Biochemist: The target is the medium/long-chain acyl-CoA thioesterase YigI, and the design is a 78-residue minibinder.

Target: MTDFFDLARGALHAQPFSMLLGTELVQIGERGLTLRLPIRDELRQQHGFVHGGVISYLADNALTFAGAIALGPRVVTGEYKISYLRPAVRGALLARAELVYAGRGHATCQCHVYVLDGEKETLVALAQGTINRVGDGTDGNHSHAGAEASAAPPATAPDDSSAKDR

Starting design: NDDDDDDDLFSKKGRLRRLKWWAEDTKEDLQRGTEGASPEQRRLRKELLRMIEEAGDDAEALEEARLFAFKNLHRIFQ

How does the binder sit?

Structural biologist: Every structure and outcome here is computed, and none comes from an assay. The binder's loop residues L9 and F10 lie against the target strand around L99. On helix 1, W21 rests on target G103 and R104, while E24, D25 and D29 pair with target arginines. Helix 3 covers target F4, L7 and the G72 to R74 loop.

Biochemist: Does the D5->R + L9->F variant hold on as well as the start?

Structural biologist: No, it is predicted to hold less well. Binder position 5 has no steady contact either way. The bulkier F9 trades target V100 for A70, the pose shifts, and binder D25 loses its salt bridge to target R133. Neither substitution can be blamed separately.

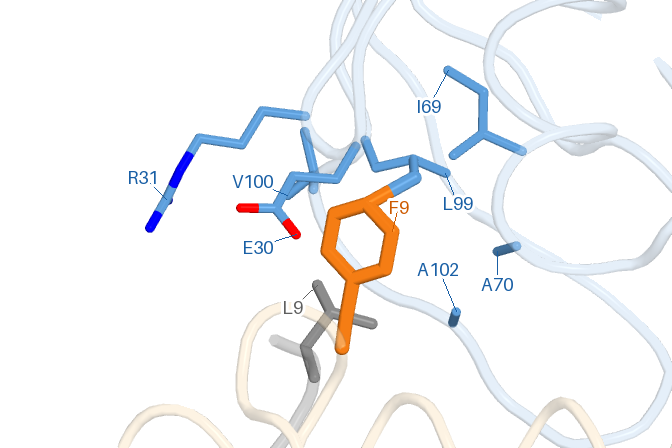
L9->F near target A70, L99, V100 and A102, with the old side chain gray, the new one orange and target residues blue. Only one of the repeated predictions is pictured each time, with dashes for its possible hydrogen bonds; the description keeps to bonds found in a majority of the models.

Biochemist: Does R18->Q + F77->Y bind less or more avidly than the start?

Structural biologist: More avidly, in the prediction. On helix 1, R18 leans on target A70, whereas Q18 hydrogen-bonds to the backbone of target A102 and G103, a natural job for an amide. Y77 keeps the contact with target R74, and binder L9 picks up target Y101. The credit cannot be divided, and both substitutions carry forward.

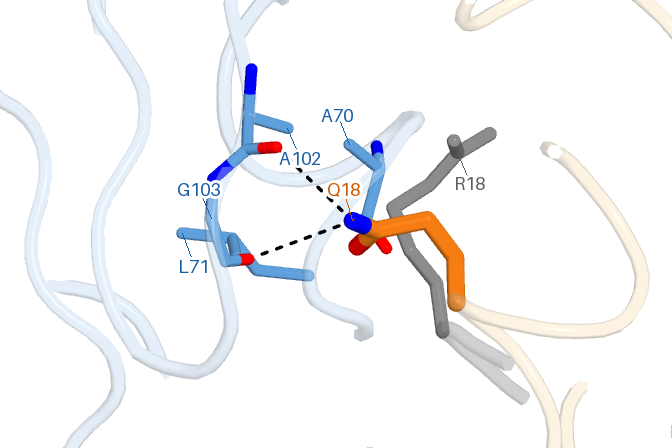
R18->Q near target A70, A102 and G103.

Biochemist: Is L73->V likely to hurt the interaction?

Structural biologist: No, it is expected to help. This helix 3 residue keeps target P73 and R74 but gives up P154. The pose shifts, so perhaps the shorter side chain lets the helix settle better. V73 joins the best design so far.

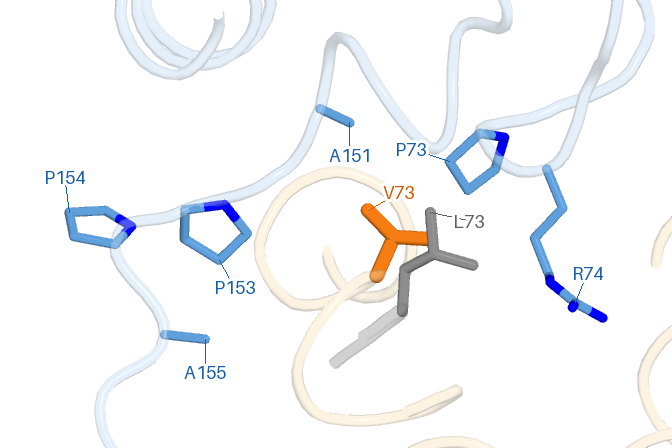
L73->V near target P73, R74 and P154.

Biochemist: What is the net effect of S38->T?

Structural biologist: Essentially none is predicted. Neither residue in this binder loop touches the target steadily, so S38 stays.

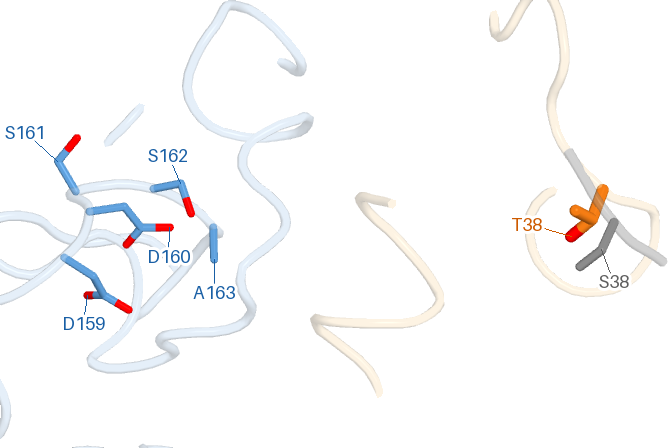
S38->T with target D159 through A163.

Biochemist: If we swap in R66->M, does the binder hold on differently?

Structural biologist: Yes, the modelled hold improves. R66, on helix 3, hydrogen-bonds to the backbone of target A68 and I69, while M66 lies against target G72. In the shifted pose, binder R15 takes over the bond to I69. The binder seems to gain nonpolar packing while still satisfying that backbone. M66 is kept.

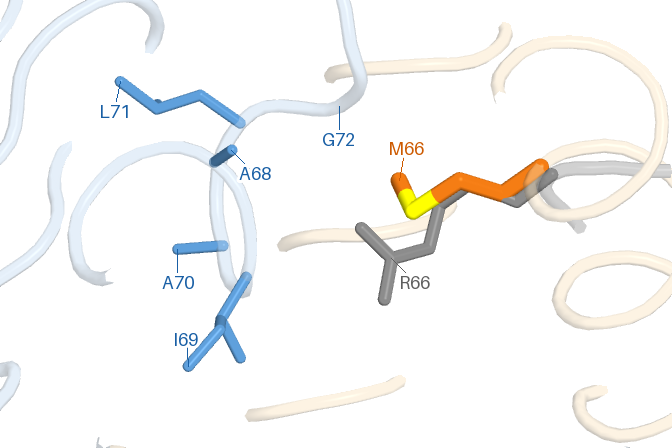
R66->M near target A68, I69 and G72.

Biochemist: Does Q18->L + M66->A bind better or worse than the best design so far?

Structural biologist: Far worse, by prediction. L18 touches target A70 and A102, but its side chain cannot hydrogen-bond, and A66 no longer reaches target G72. Binder R15, L67 and A69 also lose contacts. Either substitution could be responsible, so Q18 and M66 both stay.

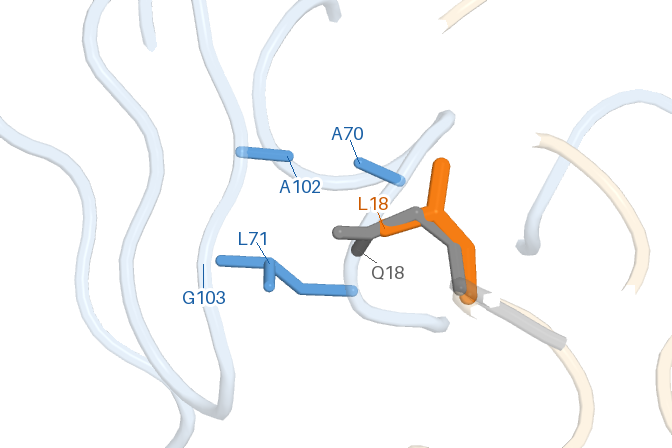
Q18->L near target A70, A102 and G103.

Biochemist: Does F10->L hold on as well as the best design so far?

Structural biologist: No, its computed hold is weaker. In the binder's loop, F10 spans target E30, R31 and L99. Leucine misses L99, which suggests that the ring's reach matters.

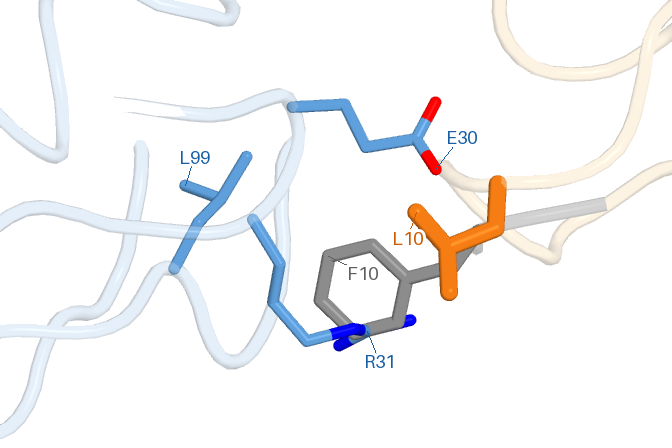
F10->L near target E30, R31 and L99.

Biochemist: Does H74->G bind less or more avidly?

Structural biologist: About equally, in the model. Glycine removes helix 3's contact with target A152, so that contact probably contributes little. H74 remains.

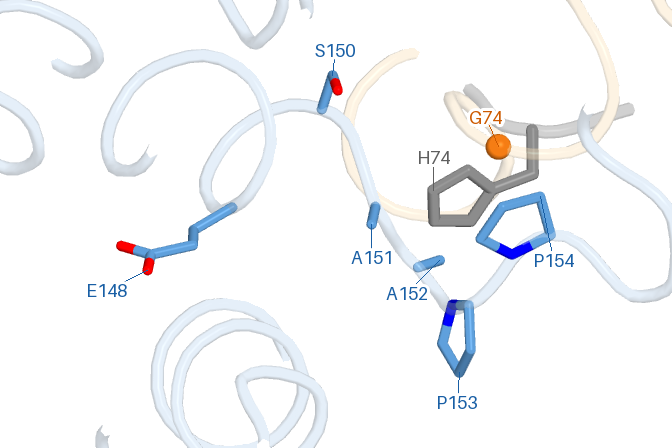
H74->G near target S150, A151 and A152.

Biochemist: Is R15->D + H74->I likely to hurt?

Structural biologist: Yes, it is predicted to hurt badly, and no reliable pose emerges from which to read contacts. Aspartate cannot donate the hydrogen bond that binder R15 gives to the target's I69 backbone. Since position 74 tolerates glycine, R15->D is the likelier cause, although it is not isolated.

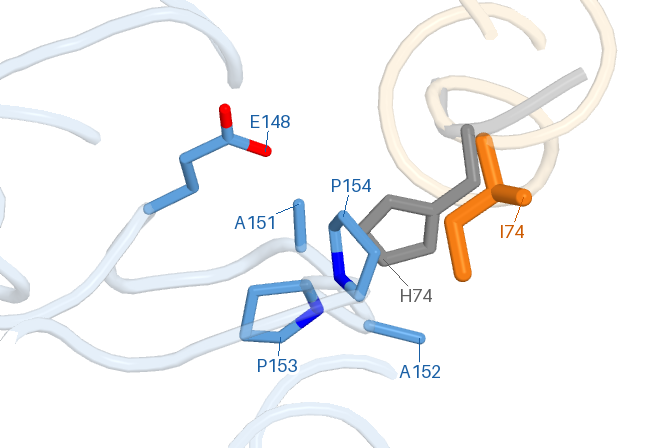
H74->I, laid onto the earlier design's pose, near target A151, A152 and P153.

Biochemist: What is the net effect of W22->H?

Structural biologist: A large predicted loss. On helix 1, W22 only grazes target L71, G72 and P73, while H22 rests against L71. The pose shifts, binder R45 loses its salt bridge to target D136, and binder D29 gains one with target R74. These contacts hardly explain so large a drop, but the big indole may support the binder's own helix packing.

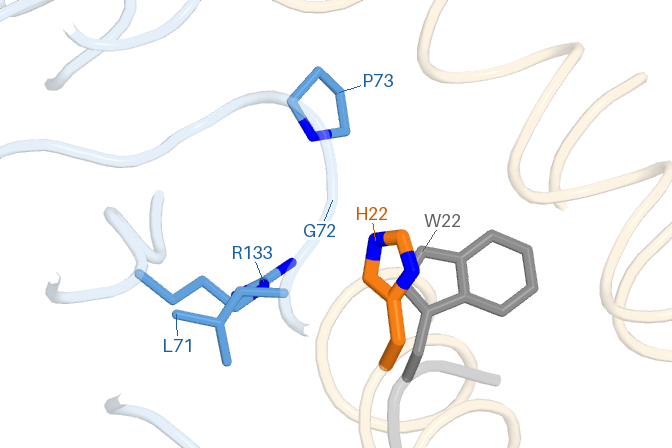
W22->H near target L71, G72 and P73.

Biochemist: Does K71->L change the hold?

Structural biologist: Yes, it is expected to weaken. Both side chains lie against target L7 from helix 3, so the contacts offer no explanation.

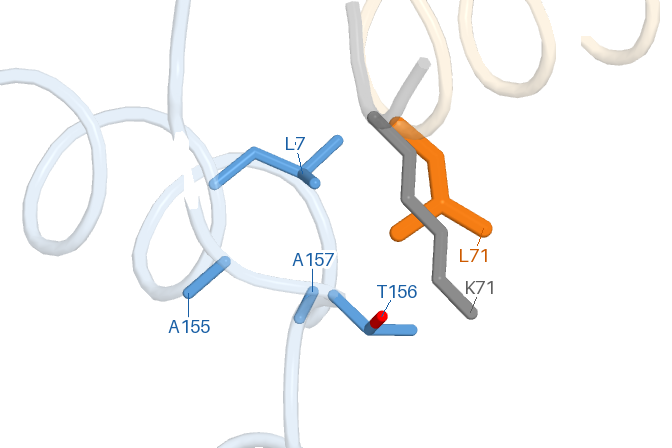
K71->L near target L7.

Biochemist: Does K71->R bind better or worse than the best design so far?

Structural biologist: Neither, it is predicted to be about the same. Arginine also meets target L7. Taken with the leucine result, this suggests the position favors a long side chain with a charged tip. K71 stays.

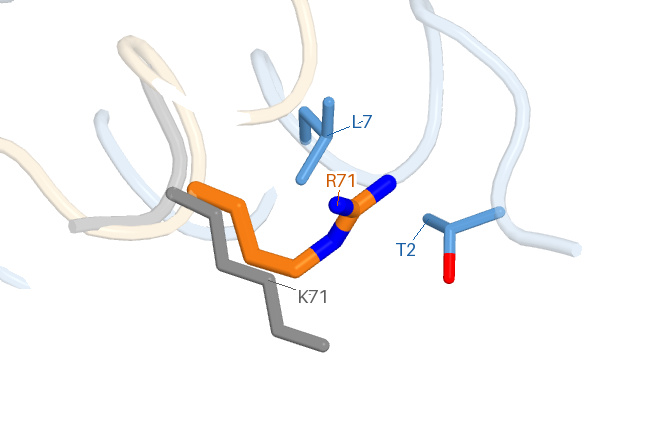
K71->R near target T2 and L7.

Biochemist: Does G33->H hold on as well as before?

Structural biologist: Yes, about as well in the model. Histidine turns this binder loop's glancing touch on target D136 into a fuller contact, with no evident benefit, so G33 remains.

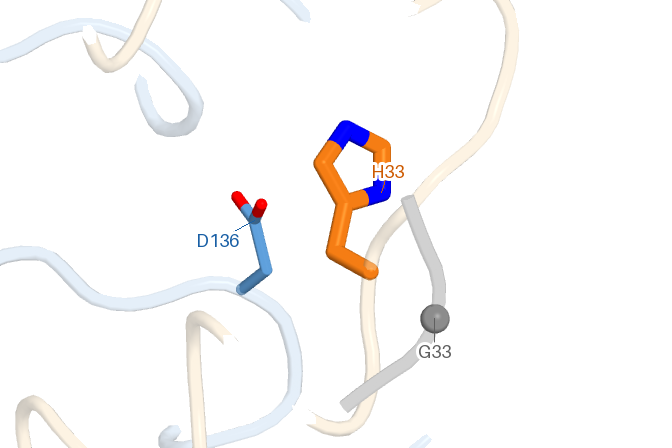
G33->H near target D136.

Biochemist: Does D29->R + G33->Y bind less or more avidly?

Structural biologist: Less avidly, by prediction. On helix 1, D29 forms a salt bridge with target R133, whereas R29 puts a positive charge beside target R74. Y33 lies against target D136. As the pose shifts, binder D25 pairs with R133, and binder R32 replaces R45 as the partner of D136. Charge repulsion is a plausible cause, though tyrosine may contribute.

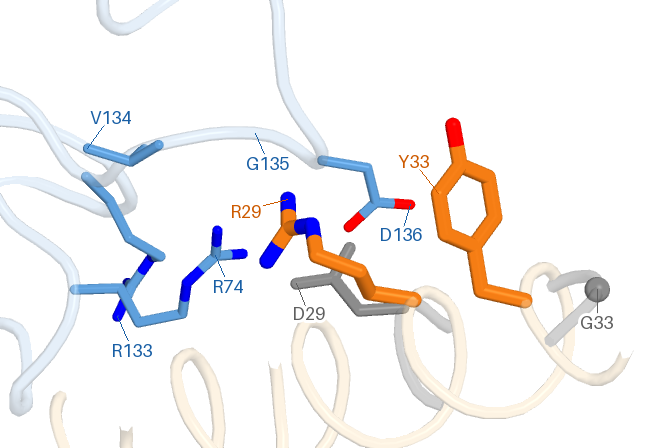
D29->R + G33->Y near target R74, R133 and D136.

Biochemist: Is E24->Q likely to hurt?

Structural biologist: No, predicted binding stays about the same. The salt bridge from helix 1 to target R104 fades to a slight touch. Binder D25 also pairs with R104, which may make this charge dispensable. E24 stays.

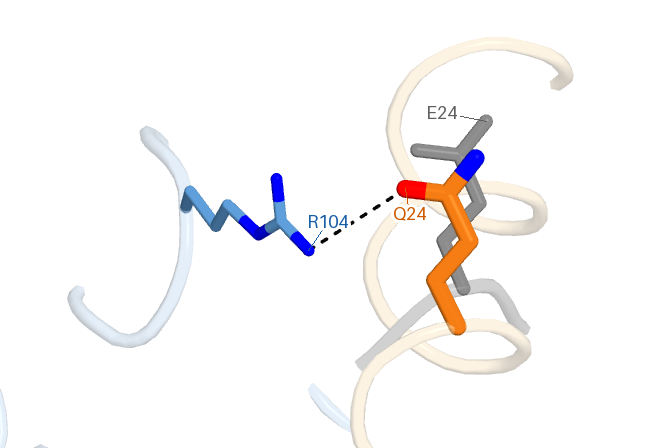
E24->Q near target R104.

Biochemist: What is the net effect of L67->R + H74->L?

Structural biologist: No real change is predicted. On helix 3, R67 keeps target L7 but loses F4, and L74 leaves target A152 to brush A14 and E148. Binder Q18 loses its hydrogen bond to target A102, while Q18 and L9 gain packing on target A70 and V100, respectively. Gains may offset losses, and neither substitution is kept.

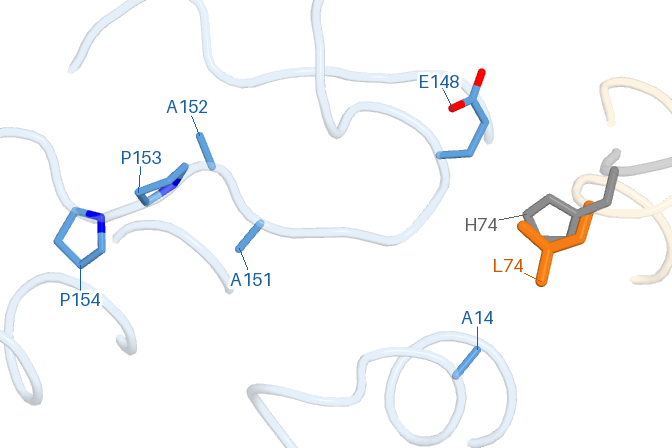
H74->L near target A14, E148 and A152.

Biochemist: With E64->D, does the binder hold on differently?

Structural biologist: Not appreciably, in the prediction. Neither acid makes steady target contact from this spot on helix 3, and E64 remains.

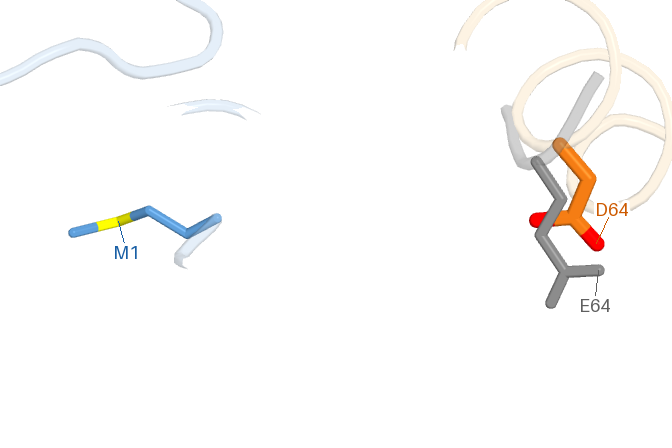
E64->D with target M1.

Biochemist: Does F10->A bind better or worse than the best design so far?

Structural biologist: Worse, as modelled. Alanine keeps only target R31, losing E30 and L99, and binder D29 slips off target D136. Like leucine, it seems too small to cover this patch.

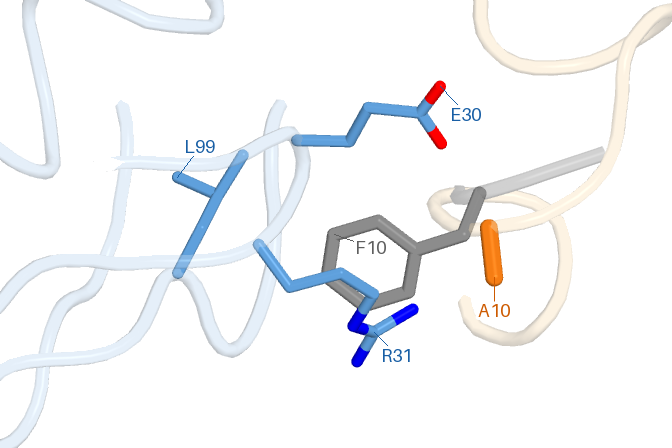
F10->A near target E30, R31 and L99.

Biochemist: Which design comes out best overall?

Structural biologist: The one carrying R18->Q + R66->M + L73->V + F77->Y. It is predicted to bind far better than the start, with a confidently modelled interface.

Final design: NDDDDDDDLFSKKGRLRQLKWWAEDTKEDLQRGTEGASPEQRRLRKELLRMIEEAGDDAEALEEAMLFAFKNVHRIYQ

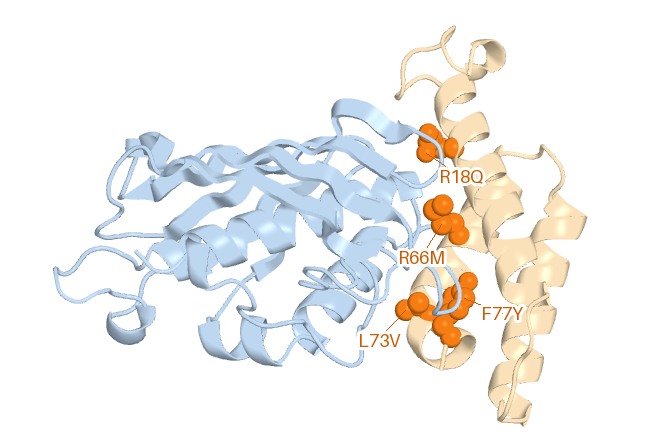
The final complex, with the target pale blue, the binder pale orange and the side chains that differ from the start as orange spheres.

Biochemist: What does this target want from a binder?

Structural biologist: The predictions favor a large aromatic at binder position 10, reaching target L99, with L9 alongside. On helix 1 they favor hydrogen-bond donors for the target's backbone, R15 at I69 and Q18 at A102, although the latter bond can be lost without a net penalty. They also favor tryptophan at 22 and an acidic face, D25 and D29, toward the target's arginines. On helix 3 they favor methionine at 66 against target G72, a compact valine at 73, and lysine or arginine at 71.

Binder W21, F70 and the R45 salt bridge also form part of the modelled interface, though no variant substitutes them. Positions 24, 33, 38, 64 and 74 tolerate at least some change. The predictions argue against shrinking F10 or W22 and against leucine at 71. Less certainly, because these substitutions come in pairs, they argue against reversing the charge at 15 or 29 and against giving up Q18 and M66 together.